Client: The target is a bacterial histidine kinase, possibly just one domain of it. What about that methionine in its N-terminal loop, which several side chains of my minibinder touch?

The target sequence: MFNVEMYTGSREENYELVKKQLQALLHDEKNQIANLSNTTALLNQFLDRINWVGFYLLDTNGELVLGPFQGLPACVRIPLGKGVCGTSALKKETLRVEDVHQFPGHIACDAASQSEIVIPLTKDGELFGVLDIDSPEKNRFDALDQQKLEEITAILMEHIL

The starting binder: RSREDDAEEFIAIAEMLIKALAKLGGEEEAEEFKEQLEELKKKGGSARELALLSFQIQRAVRYIRRRQ

Predicted starting complex, target first:
Amino acid sequence: MFNVEMYTGSREENYELVKKQLQALLHDEKNQIANLSNTTALLNQFLDRINWVGFYLLDTNGELVLGPFQGLPACVRIPLGKGVCGTSALKKETLRVEDVHQFPGHIACDAASQSEIVIPLTKDGELFGVLDIDSPEKNRFDALDQQKLEEITAILMEHIL
Amino acid sequence: RSREDDAEEFIAIAEMLIKALAKLGGEEEAEEFKEQLEELKKKGGSARELALLSFQIQRAVRYIRRRQ
């Protein structure tokens, strides 16, 4: 038997490799769009059973605006407090939604999405935006996914601001 | 945790994926990737460059697998 995937370890080991890959991609790069774009590309090729991964960034009008992403075209603007992304941004808390159709006020930008994790991007307590990941399966994201994705966003934020 | 250790890990990954690509019937592309990897190793390619190459090889492996 021979390996056809680079991610051959435990889930935890594979996330640690992804963190090393991210650090290599971000090293000595200061352009925000480039670093956000490469983060979505890295996560998109790593995470199985997802249909969307991307960023919404806080704009000067105080709403989330679509940033770099992988997947189908999506909603361009999300008010704070609305949907999973807007609620995560307002609370500055990660939201892990097992079934998006049970989330009050869910904004359905892609009908295929069944579960979602949204992680706020903060620097010194200030909101920069959110990382949003959707899956066509319910319950796709668990506590290990949340922990590791939060660690990944922390690495990213060291290189954004 | 040094970037040199990461580069060696990325080299090992690239070598593993090149072998997989050749075994799946992508021998010509595997030889091209092998040449690219050897050039990076000779010039002391960065961890970024090695990671980028490994993603390209992985994509090639995934494409050929989908056709089987």

Consultant: That is the target's M6. Binder helices 1 and 3 meet around it and extend across a target helix carrying K20, Q21, A24 and L25. All structures and outcomes here are computed, so they are plausible but unverified predictions.

Client: Take L24G with R65H. Binder L24 rests on target F2, and binder R65 on target V4. Does the pair improve binding?

Consultant: No, predicted binding is worse, so the start remains the current lead. H65 reaches target M1 and F2, hydrogen bonding to the F2 backbone, but G24 has no lasting contact. Glycine probably uncovers F2 and loosens helix 1.

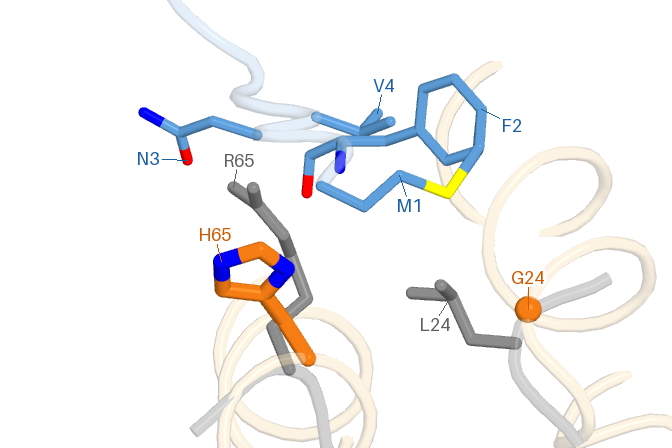
R65H and L24G by target M1, F2 and V4, with old side chains gray, new ones orange and target residues blue. Each close-up shows one of several predicted models, with close polar atoms joined by dashes; the description keeps to bonds found in a majority of the models.

Client: Does R65H alone, again replacing the arginine on target V4, give better affinity than the current lead has?

Consultant: Yes, better predicted affinity, and it is carried forward. Histidine still lies against V4, where a compact ring may settle more easily than a flexible arginine. This also points to L24G as the earlier liability.

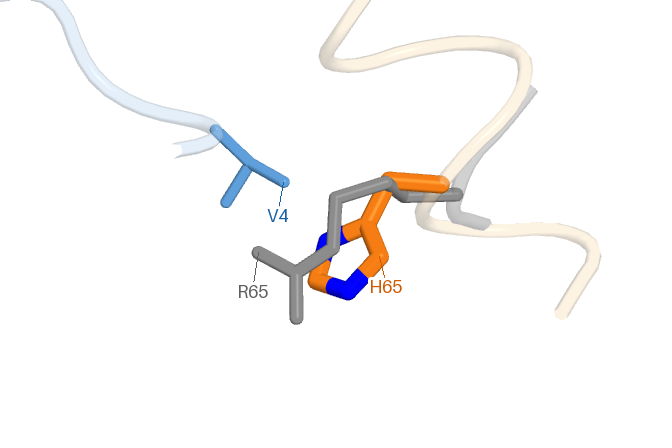
R65H beside target V4.

Client: In helix 3, A51 grazes target A24, while F55 covers target M6, Q21, L25, L42 and Q45. Is binding lower or higher after A51V with F55S?

Consultant: Higher in the prediction, so both mutations join the current lead. V51 packs against target Q21 and L25, and S55 hydrogen bonds to Q45. Binder F10 gains target L17, while binder L52 slips off L25. Redistributing the bulk may seat the helices better, though neither mutation can be credited alone.

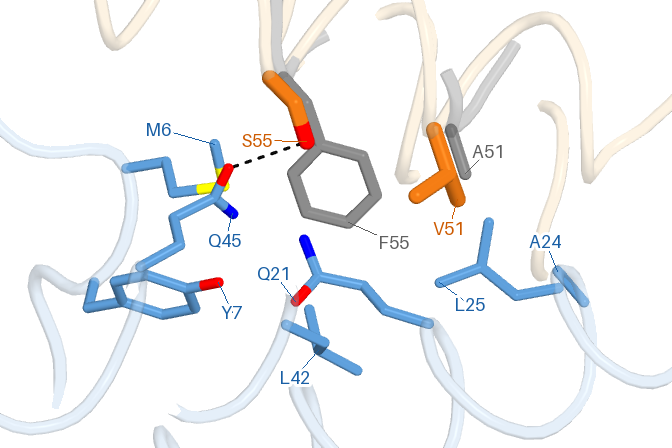
A51V and F55S with target M6, Q21, A24, L25, L42 and Q45.

Client: Binder R1 lies against target K20, positive beside positive. Good or bad for binding: R1L?

Consultant: Neither, by prediction, and it isn't kept. Leucine only brushes target Q23. Any relief from repulsion may be offset by the lost packing.

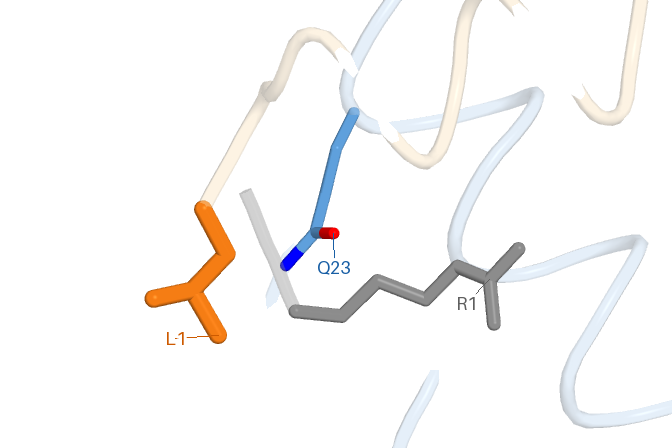
R1L near target Q23, with the old binder superimposed on the new pose.

Client: Binder F10 spans target L17, K20, Q21 and A24, and binder V61 touches target V4. Does F10M with V61L represent an improvement?

Consultant: No, a large predicted regression, so the current lead stands. L61 keeps V4, but M10 holds only K20, and helix 1 loses contacts with target F2 and N3. I suspect the missing ring, whose broad face covered that helix, though V61L could contribute.

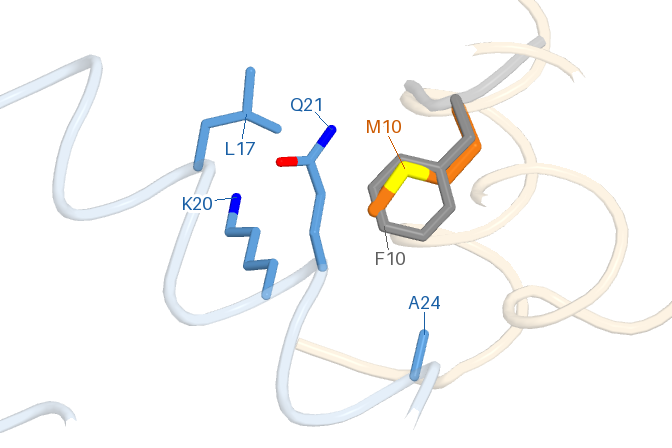
F10M against target L17, K20, Q21 and A24.

Client: Binder L52 skims target L25. Binder Q58 packs against target E5 and M6 and hydrogen bonds to the backbone of V4 and M6. L52N with Q58M: good idea or bad?

Consultant: Bad idea; predicted binding drops sharply, and both are discarded. N52 still skims L25, and M58 touches target E5, M6, Y7 and Q45. Methionine cannot replace the amide's hydrogen bonds, which likely matters, although asparagine may also weaken helix 3.

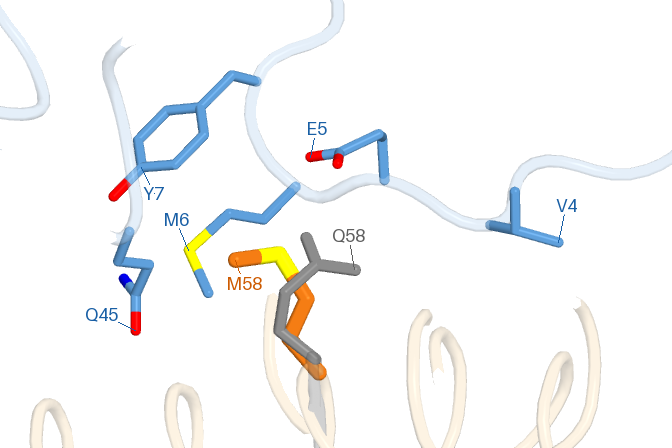
Q58M among target V4, E5, M6, Y7 and Q45.

Client: Binder D6 sits on target K20, and binder A20 on target F2. Does D6F with A20L improve binding?

Consultant: No, it is predicted to worsen, so neither stays. F6 adds target Q23 and L20 adds V4, but binder R1 leaves K20 and binder M16 leaves N3. Extra bulk may displace helix 1, and a negative charge near the lysine is gone.

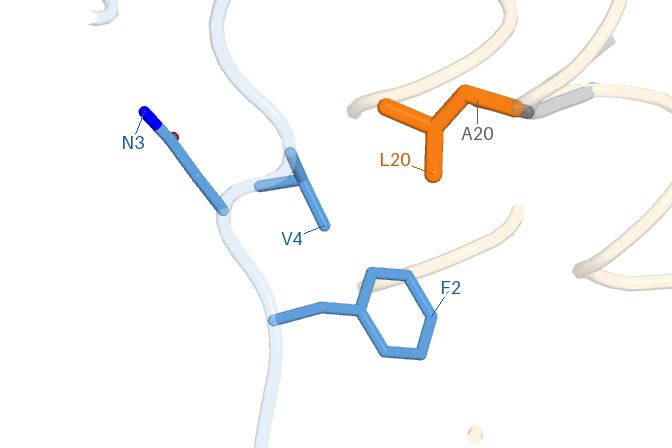
A20L near target F2, N3 and V4.

Client: Binder R1 adjoins target K20, while R62 forms a salt bridge with target E5 and hydrogen bonds to the Q45 backbone. Does R1M with R62H give better affinity?

Consultant: No, poorer computed affinity, and the current lead is unchanged. Binder M1 hardly meets K20. H62 hydrogen bonds to E5, without the salt bridge or the Q45 bond. Since R1L was neutral, position 62 is the likelier cause.

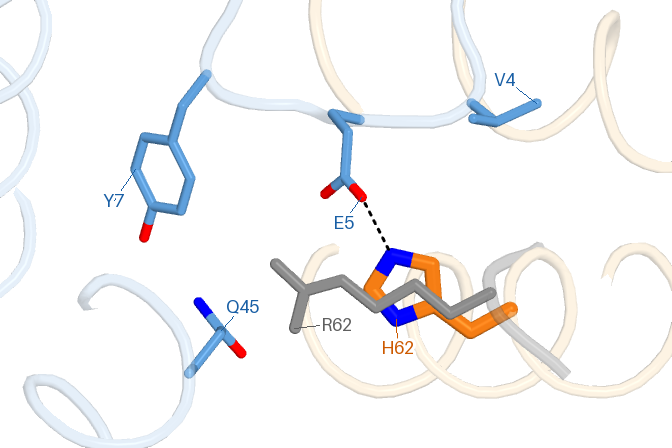
R62H with target E5, Y7 and Q45.

Client: Binder K23 leans on target F2. Is binding lower or higher after K23A?

Consultant: Neither; the prediction is essentially the same, and lysine stays. Alanine still touches F2, suggesting that the long chain and its charge add little.

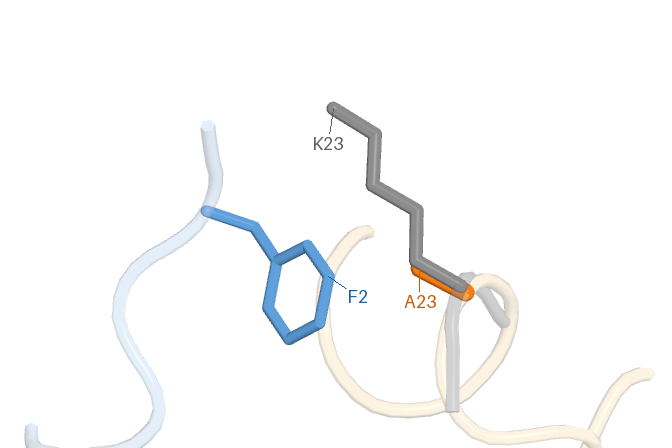
K23A beside target F2.

Client: Binder A47 and L52 only graze target A24 and L25, respectively. Good or bad for binding: A47F with L52M?

Consultant: Bad, as modelled, so neither is adopted. F47 packs against A24 and M52 remains marginal, while helix 1 loses contacts with target T8, L17 and K20. The new ring may wedge that helix away.

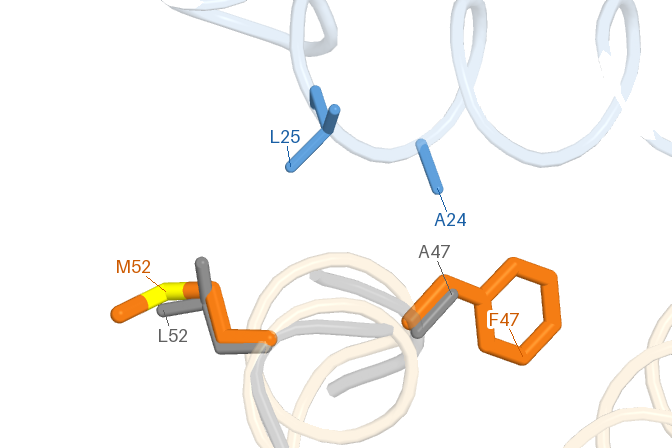
A47F and L52M near target A24 and L25.

Client: Binder M16 lies along target N3 and T8. Does the M16R variant represent an improvement?

Consultant: No, a predicted regression, and methionine stays. Arginine keeps T8 and hydrogen bonds to the backbone of target E5 and M6. However, binder I13 loses M6, and binder A20 and K23 lose F2. The loop seems to rearrange, giving up greasy packing that the new contacts don't repay.

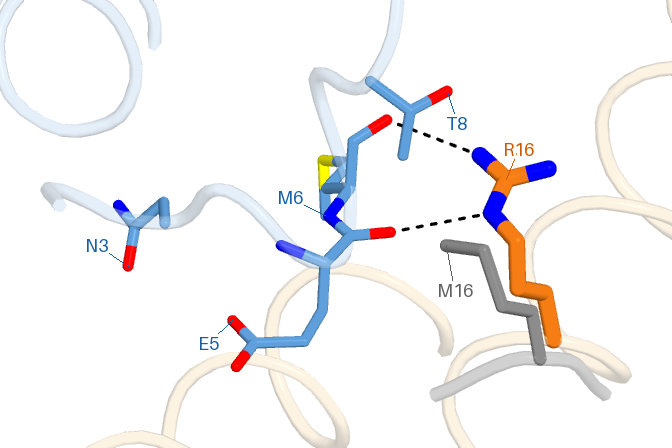
M16R with target N3, E5, M6 and T8.

Client: Binder R1 is next to target K20, and R3 rests on target H27. R1S with R3L: good idea or bad?

Consultant: Good idea; predicted affinity rises, and both enter the current lead. S1 scarcely touches K20, while L3 keeps H27 and adds target A24. Leucine plausibly suits that small nonpolar patch, and less positive charge near K20 may help, but the two effects aren't separated.

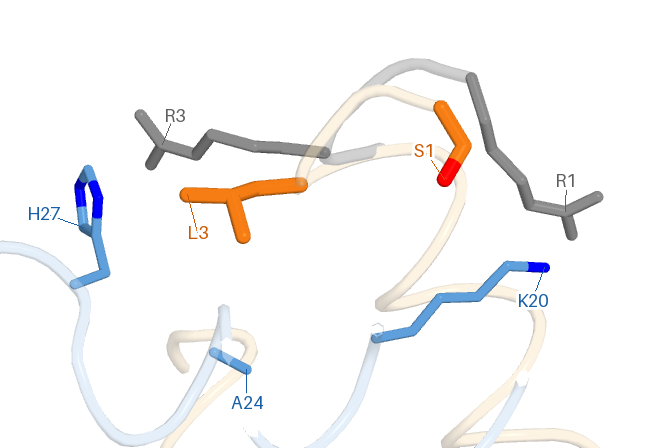
R1S and R3L with target K20, A24 and H27.

Client: Binder K23 touches target F2, and R62 holds target E5 and the Q45 backbone. Does K23N with R62Q improve binding?

Consultant: No, predicted binding is far worse, and the pair is dropped. N23 has no stable contact, and Q62 merely brushes target F2 and N3. Binder H65 picks up E5, but A20 and L24 lose target F2, and I13 loses target M6. Without the salt bridge the loop may shift, and asparagine, a poor helix former, could compound that.

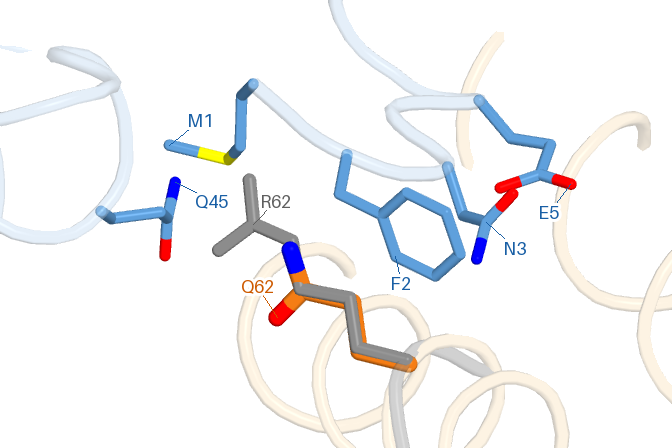
R62Q with target F2, N3, E5 and Q45.

Client: Binder L17 touches target M6. Binder R48 packs against target L25 and hydrogen bonds to the backbone of L25 and H27. Does L17F with R48H give better affinity?

Consultant: No, much poorer predicted affinity, so the current lead holds. H48 bonds to the backbone of target A24 and L25. F17 spreads over target V4, E5 and M6, while binder I13 loses M6 and Q58 loses its V4 bond. Phenylalanine may be crowding the loop, though the pair leaves that uncertain.

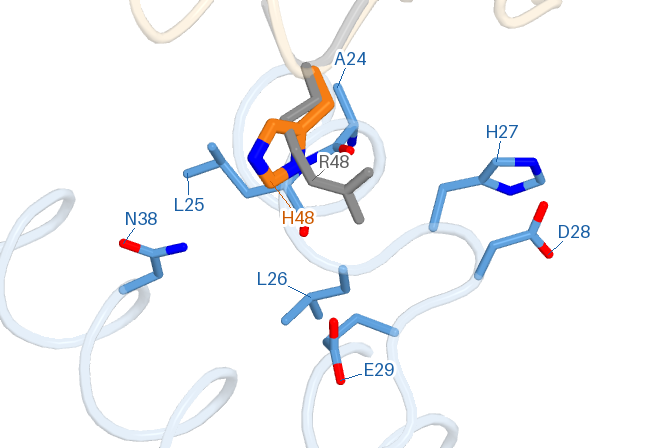
R48H near target A24, L25 and H27.

Client: Is binding lower or higher after R48Y, replacing that same arginine on target L25 and H27?

Consultant: Neither; it is computed to be about equal, and arginine is retained. Tyrosine keeps the L25 packing without the hydrogen bonds, so those look dispensable. That strengthens my suspicion of L17F, although histidine and tyrosine needn't behave alike.

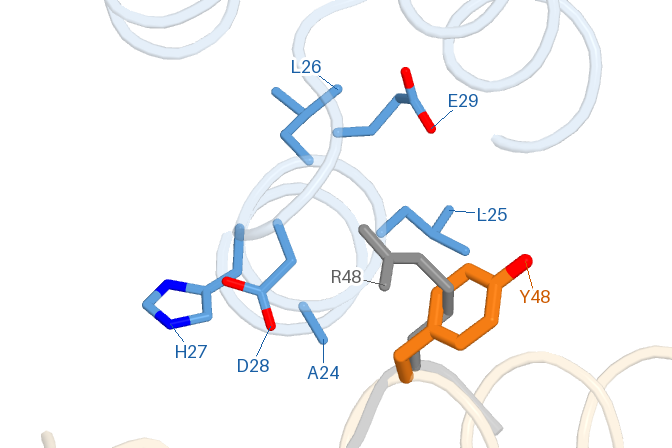
R48Y near target A24, L25 and H27.

Client: Good or bad for binding: R62T, at the arginine linking target E5 and Q45?

Consultant: Bad, the prediction says, so it is set aside. Threonine makes no lasting target contact, presumably being too short, and has no charge to offer E5. This single mutation supports the arginine's value, which the paired changes only suggested.

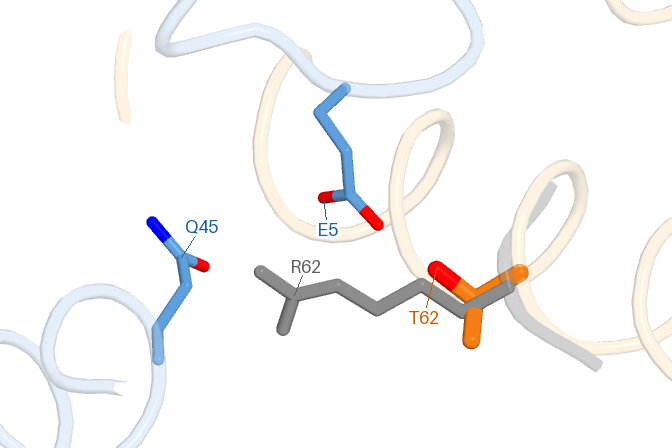
R62T with target E5 and Q45.

Client: Which candidate is best overall?

Consultant: The one carrying R1S, R3L, A51V, F55S and R65H. It is predicted to bind far better than the start, with a confidently modelled interface.

Its sequence: SSLEDDAEEFIAIAEMLIKALAKLGGEEEAEEFKEQLEELKKKGGSARELVLLSSQIQRAVRYIHRRQ

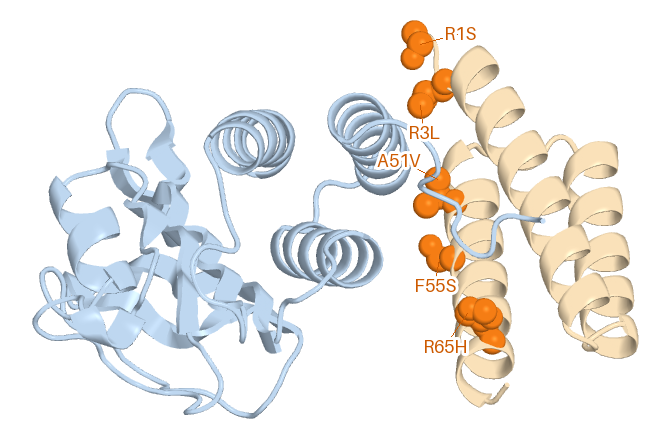
The final complex, with the target pale blue, the binder pale orange and side chains that differ from the start as orange spheres.

Client: So what does this target want from a binder?

Consultant: The predictions favor a close fit around its N-terminal loop. Binder I13 and L17 cover target M6, A20 and L24 cover target F2, and V61 and H65 cover target V4. Alongside that packing, they favor a long, positive arginine at 62 for target E5, and probably glutamine at 58 for the loop backbone.

On the target helix, they favor an aromatic ring at binder position 10, with acidic D6 and E9 near target K20. Binder L3 suits target A24 and H27, and V51 with S55 suits target Q21, L25 and Q45, though each arrived as part of a pair. Binder positions 1, 23 and 48 tolerate at least some substitution.

Avoid shortening binder R62, putting arginine at 16 or putting glycine at 24. Be wary of more bulk at 17, 20 and 47, where candidates gained local contacts but lost others and were predicted to bind less well.